How does a protein grip a surface that is oily in one spot and charged right beside it? That is the problem posed by this site on a bacterial DUF6504 domain-containing protein. A loop presents leucine and phenylalanine, while the neighbouring strands carry glutamates, arginines, serines and a histidine. A binder has to cover the greasy groups without stranding the polar ones away from water.

The target sequence is: MEFESIEVSTRDEYKGAQEPISFVWRGEEHLIEQVVDRWYEGSIDSTRMPLVYFRVKTRQGEIFLIRCHELFRAWSIVV

The starting binder is a nanobody: QVQLVESGGRLVQTGGSLRLSCAASGDTSDVIAYGWFRQAPGKEREFVAAIQVRSGRTYYADSVAGRFTISRDNAKNTVALQMNSLKPEDTAIYYCAALSVPRSGSPTVYWGQGTQVTVSS

Every structure and every effect on binding described here is computed, not measured. Residues are numbered sequentially along each chain, not by an antibody scheme. Substitutions are always in the nanobody, and each mutant is compared with the working design, the best one so far.

At the outset, the nanobody's Ala33, Phe37, Ala50, Ala97, Leu99 and Val109 gather around the target's Phe72. Of its binding loops, CDR2 reaches the target's Glu7 and Arg73, while CDR3 extends to the target's Phe3 and Arg67.

What does Ala33Phe/Arg57Lys do to this arrangement? Ala33, in CDR1, rests against the target's Phe72, and Arg57, in CDR2, hydrogen-bonds to the backbone of the target's Val8. The mutant comes out behind in the prediction, with no reliable binding pose. A ring may be too large for the alanine's space, and lysine has fewer hydrogen-bond donors than arginine, but either change could be responsible.

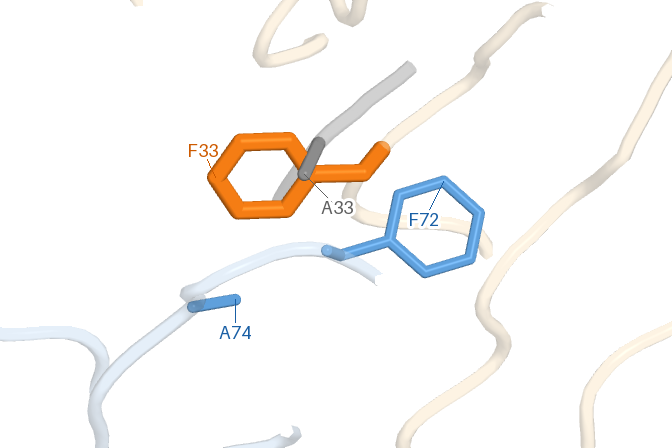
Ala33Phe near the target's Phe72 and Ala74, with the old side chain gray, the new one orange and target residues blue. Each close-up shows one of several predicted models, with close polar atoms joined by dashes; a bond that most other predictions lack is treated as absent in the text.

How does CDR3 take to Leu99Asp/Val101Ile? Leu99 lies against the target's His69 and Phe72, while Val101 only grazes its Phe3, Arg67 and Ser76. The prediction puts this pair behind. Asp99 keeps both neighbours and hydrogen-bonds to the histidine, Ile101 meets the target's Phe3, and the binder's Phe37 and Trp111 reach the target's Met49. The cost of taking a carboxylate out of water beside an aromatic ring may outweigh those gains.

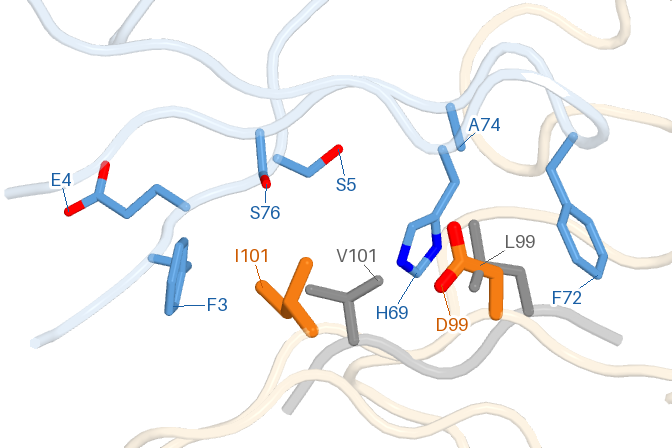
Leu99Asp/Val101Ile with target residues including Phe3, His69 and Phe72.

What about Ala33Leu/Pro102Glu? Ala33 contacts the target's Phe72, and Pro102, in CDR3, brushes its Phe3. This mutant comes out far behind, and the prediction cannot place it with confidence. Both larger residues tried at 33 now coincide with an uncertain pose, which suggests crowding, although neither is tested alone.

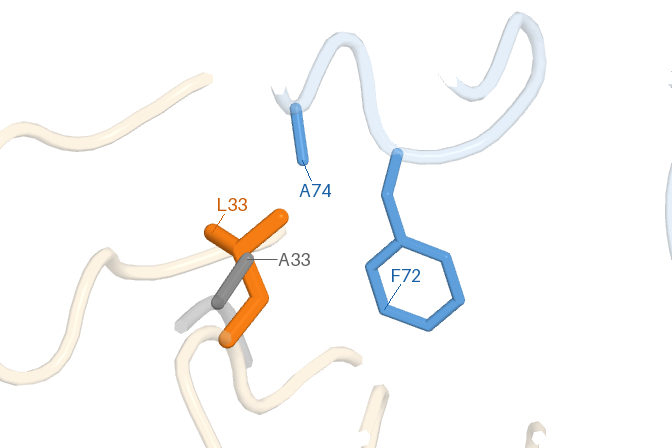
Ala33Leu beside the target's Phe72 and Ala74.

Is Val101Lys a match for the target's strands? The valine makes only glancing contact with the target's Phe3, Arg67 and Ser76, in a neighbourhood that also includes its Glu4. Lysine comes out far behind in the prediction. No dependable pose emerges, so contacts cannot explain the result, but a positive charge alone is evidently not enough here.

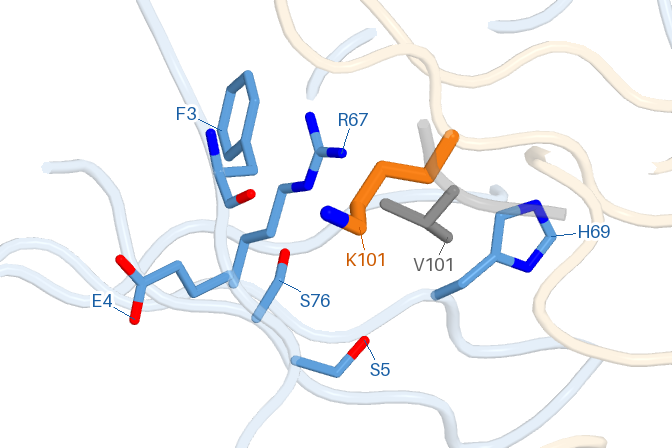
Val101Lys among target residues including Phe3, Glu4, Arg67 and Ser76.

What happens with Ile32Leu/Val101Pro? Ile32, in CDR1, sits against the target's Ala74, and Val101 has its light contacts with the strands. The mutant comes out behind, without a convincing predicted pose. Leucine branches at a different carbon and proline restricts the backbone, so either could disturb the shape of its loop.

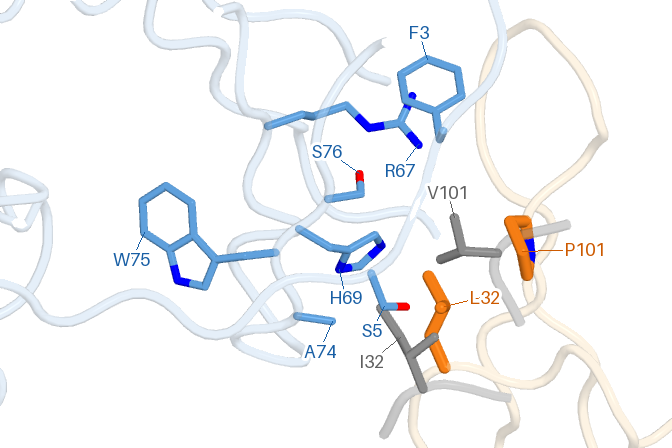
Ile32Leu/Val101Pro with target residues including Phe3, Ala74 and Ser76.

Does Tyr34Trp/Ser104Ala make a difference? Tyr34, in CDR1, just reaches the target's Phe72, and Ser104, in CDR3, skims its Met1. The prediction comes out about level, so the starting sequence remains the working design. Trp34 is as marginal a contact as the tyrosine, and Ala104 has no lasting partner. Neither position appears to carry much of the interface.

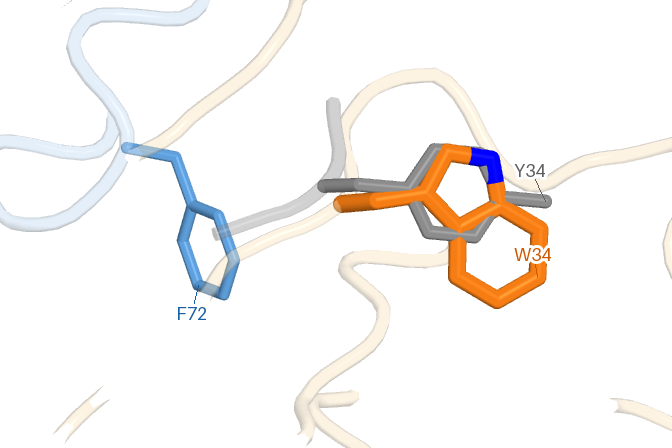
Tyr34Trp near the target's Phe72.

How does Tyr59Asp/Pro107Val fare? Tyr59, in CDR2, lies along the target's Arg73, and Pro107, in CDR3, lies against its Arg67. The mutant comes out ahead in the prediction and becomes the working design.

Asp59 stays against the target's Arg73, while Val107 only brushes its Arg67 and His69. The binder's Gln52 moves its hydrogen bond from the backbone of the target's Arg73 to that of Phe72 and settles against Ala74. The binder's Arg57 now bonds to that Arg73 backbone. A negative charge near the arginine plausibly helps, although no salt bridge to it is modelled and the two substitutions cannot be separated.

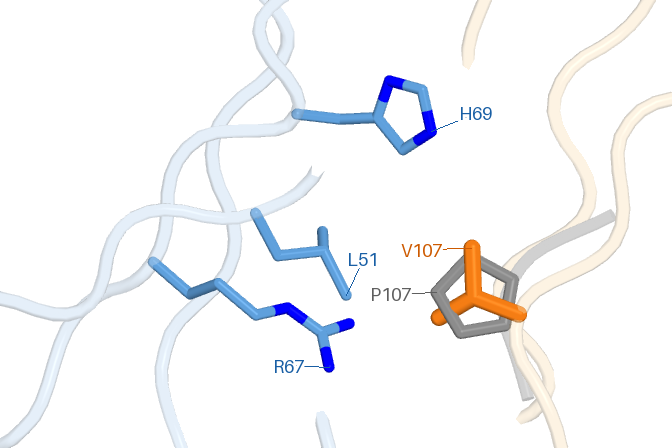
Pro107Val with the target's Leu51, Arg67 and His69.

Where does Arg54Tyr/Arg57Thr lead? Both positions are in CDR2. Arg54 has slight contact with the target's Ser5, whereas Arg57 now forms a salt bridge with its Glu7 as well as the bond to the Arg73 backbone. The pair comes out far behind, with no trustworthy predicted pose. Threonine has neither the charge nor the reach of Arg57, making it the likelier cause, though the tyrosine may contribute.

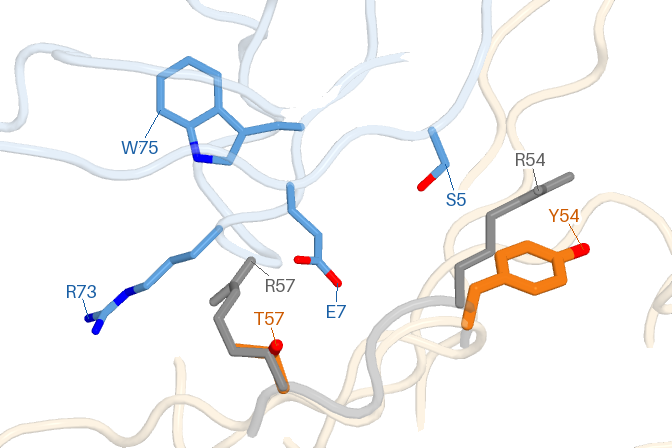
Arg54Tyr/Arg57Thr with target residues including Ser5, Glu7 and Arg73.

What does Pro102Asp do on its own? The proline sits at the fringe of the interface, scarcely meeting the target's Phe3. The aspartate comes out ahead in the prediction and joins the working design. Its own contact is just as faint, but the backbone of the binder's Gly105 gains a hydrogen bond to the target's Arg67, while the binder's Arg103 loses a salt bridge to the target's Glu4.

The benefit is probably indirect, with CDR3 settling differently once the proline is gone. Glutamate here was part of a mutant that fell far behind, but it came with Ala33Leu, so the two acids cannot be compared fairly.

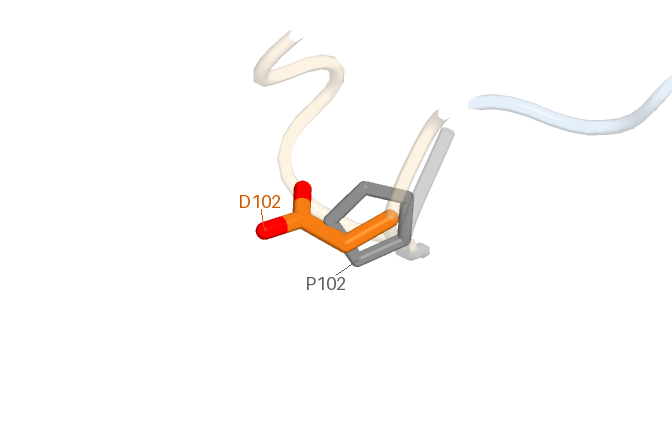
Pro102Asp, with no target residue close enough to be drawn.

What is the effect of Ala97Gly/Leu99Gly? Both CDR3 residues touch the target's Phe72, and the leucine also covers its His69. In the prediction, this mutant comes out far behind. The glycines hardly reach the ring, and the binder's Arg103 loses its backbone hydrogen bond with the target's Phe3. New contacts, from the binder's Tyr60 backbone to the target's Arg73 and from its Val109 to the target's Met49 and Leu71, do not compensate. The likely cost is a hollowed pocket and a floppier loop.

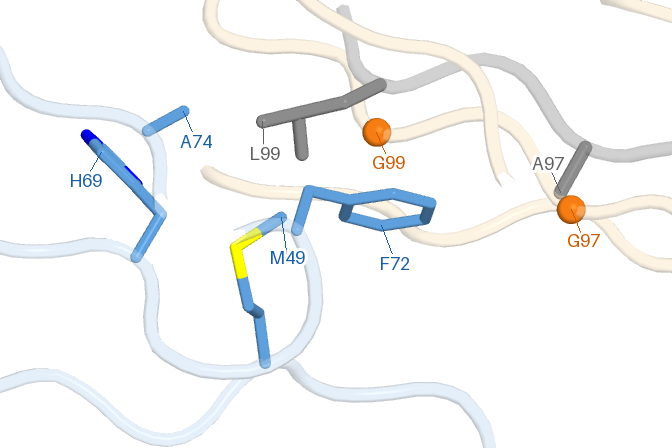
Ala97Gly/Leu99Gly with target residues including His69 and Phe72.

How does the interface respond to Ala50Phe/Ser104Thr? Ala50, in CDR2, touches the target's Phe72, and Ser104 grazes its Met1 and Phe3. The mutant comes out far behind, and its predicted placement is uncertain. Position 104 has already accepted alanine in a level mutant, so suspicion falls mainly on Phe50, which may occupy space the target's ring needs.

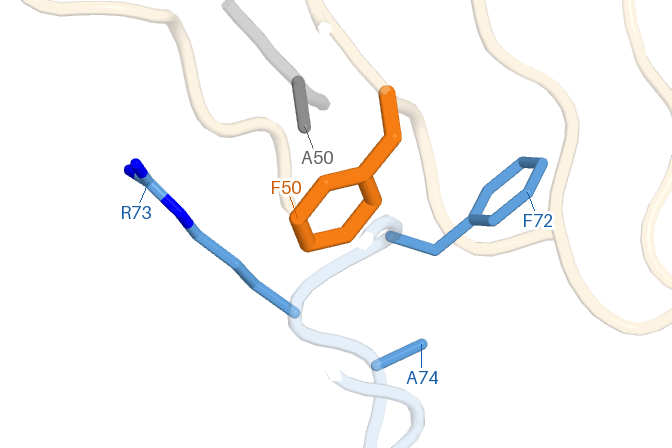
Ala50Phe near the target's Phe72, Arg73 and Ala74.

Does Val107Asp suit its surroundings? In the current working design, the valine rests on the target's Leu51, near its Arg67 and His69. Aspartate comes out behind in the prediction. It does make a salt bridge with the arginine and both touches and hydrogen-bonds to the histidine, but the leucine contact goes. These polar bonds may not repay the cost of shedding water and giving up nonpolar packing.

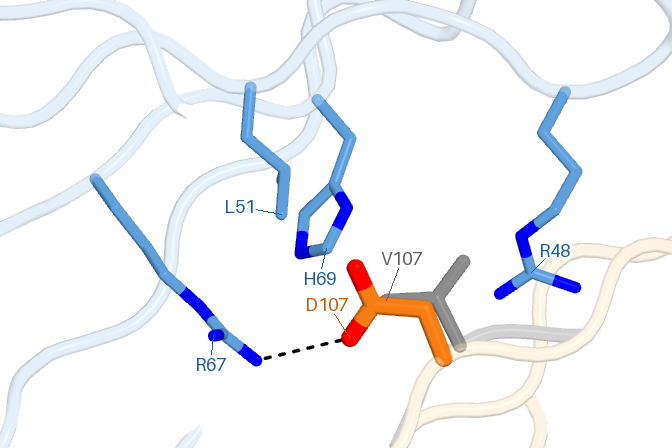
Val107Asp with target residues including Leu51, Arg67 and His69.

What comes of Val101Tyr/Gly105Lys? Val101 lightly touches the target's Arg67 and Ser76, and the Gly105 backbone bonds to that same arginine. The prediction leaves this mutant far behind. Tyr101 packs against both of the valine's neighbours, but Lys105 finds no stable partner. The binder also loses its Ile32 contact with the target's Ala74, and the bonds from its Arg54 and Arg103 to the target's backbone at Ser5 and Phe3. Lysine may be repelled by the arginine, or may disfavor a turn that glycine allows, though the tyrosine could also displace the loop.

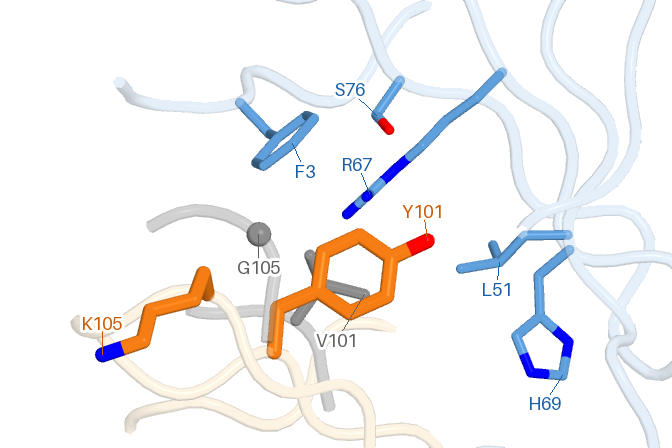
Val101Tyr/Gly105Lys with target residues including Phe3, Arg67 and Ser76.

And Asp30Asn/Val101Arg? Asp30, in CDR1, has no consistent contact with the target, and Val101 still only skims the target's Arg67 and Ser76. This mutant comes out ahead in the prediction, and both substitutions enter the working design.

Asn30 remains uninvolved. Arg101 lies along the target's Phe3 and Glu4 and hydrogen-bonds to its Phe3 backbone, Ser5 and Ser76. The binder's Val107 gains the target's His69, while its Ile32 leaves the target's Ala74. The contacts point to the arginine, whose flat guanidinium group can bridge several acceptors in a way that lysine's amine may not. Lysine was tried in an earlier background, however, and Asn30 could also contribute.

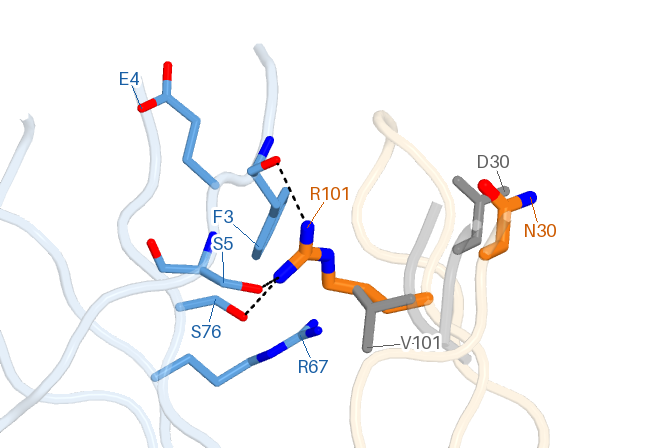
Asp30Asn/Val101Arg with target residues including Phe3, Glu4, Ser5 and Ser76.

What happens when Ala97Leu/Leu99Val redistributes the bulk in CDR3? Ala97 and Leu99 both contact the target's Phe72, with Leu99 also on its His69. The mutant comes out far behind, and the prediction settles on no credible pose. Leucine may crowd the ring from one side while valine falls short on the other, which would make shape as important as hydrophobicity.

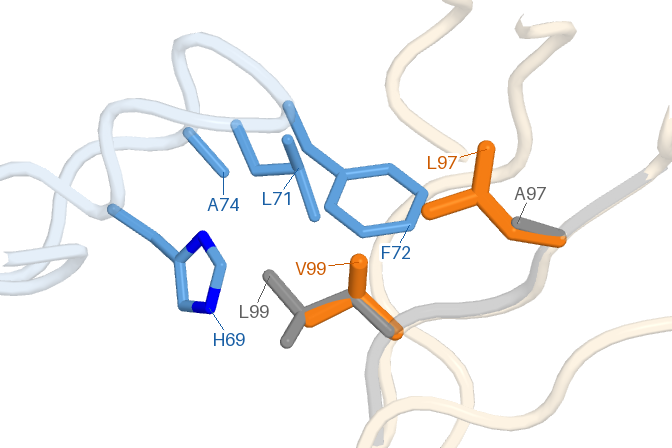
Ala97Leu/Leu99Val laid onto the earlier design's pose, with the target's His69, Leu71, Phe72 and Ala74.

How does Arg54Ser/Arg101Val compare? Arg54 is only just in touch with the target's Ser5, while Arg101 holds its network with the target's Phe3, Glu4, Ser5 and Ser76. The pair comes out behind in the prediction. Ser54 keeps the faint contact, but Val101 merely brushes the target's Arg67 and Ser76, and the binder's Val107 leaves the target's His69. Since Asn30 is still present, this supports Arg101 as the source of the earlier gain, though the change at 54 prevents a clean test.

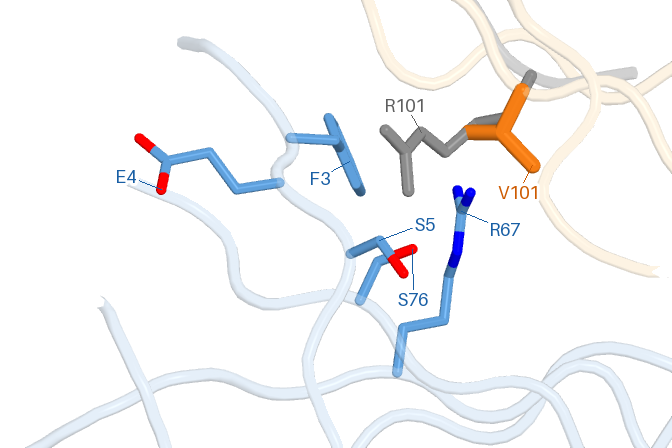
Arg101Val with target residues including Phe3, Ser5, Arg67 and Ser76.

What does Ala98Gly/Arg101Phe bring? Ala98, in CDR3, grazes the target's Phe72, and Arg101 bonds across the target's strands. This mutant comes out far behind in the prediction. Gly98 still grazes the ring, and Phe101 packs against the target's Phe3 and Ser76 but makes none of the arginine's hydrogen bonds. The binder's Arg57 and Val107 also lose contact with the target's Glu7 and His69, respectively. Packing alone seems a poor replacement for the polar network, and glycine may loosen the loop too.

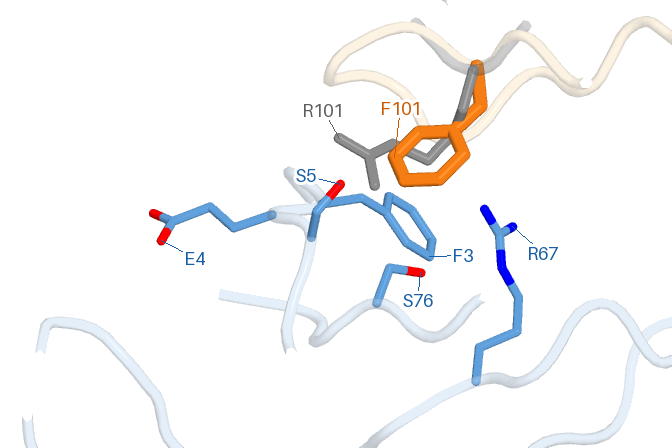
Arg101Phe with target residues including Phe3, Glu4, Ser5 and Ser76.

The best design overall carries Asp30Asn/Tyr59Asp/Val101Arg/Pro102Asp/Pro107Val. It comes out far ahead of the start in the prediction, with a confidently modelled interface.

Its sequence is: QVQLVESGGRLVQTGGSLRLSCAASGDTSNVIAYGWFRQAPGKEREFVAAIQVRSGRTDYADSVAGRFTISRDNAKNTVALQMNSLKPEDTAIYYCAALSRDRSGSVTVYWGQGTQVTVSS

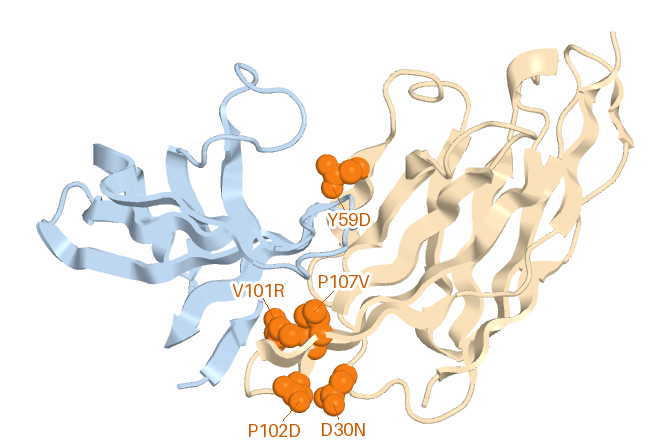
The whole final complex, with the target pale blue, the binder pale orange and the side chains that differ from the start as orange spheres.

Above all, the predictions favor a close-fitting nonpolar pocket for the target's Phe72. The binder lines it with small alanines at 33, 50 and 97, along with Leu99, Val109 and the framework's Phe37, which also covers the target's Leu71. Every mutant that enlarges those alanines, strips the lining to glycine or puts a charge at 99 falls behind, although each carries a second substitution.

Around the pocket, the predictions favor polar groups with the right reach. In CDR2, Gln52 bonds to the target's Phe72 backbone, Ser55 and Arg57 meet its Glu7, and Asp59 joins the framework's Phe47 against its Arg73. In CDR3, they favor arginine at 101 to bridge the target's Phe3, Ser5 and Ser76, aspartate over proline at 102, and a small nonpolar valine at 107. Arg103 pairs with the target's Glu2 and Phe3 backbone, and the Gly105 backbone bonds to its Arg67. Lysine or an aromatic ring at 101, lysine at 105 and aspartate at 107 all look best avoided, since a new charge or contact seems to help only when it preserves the fit around it.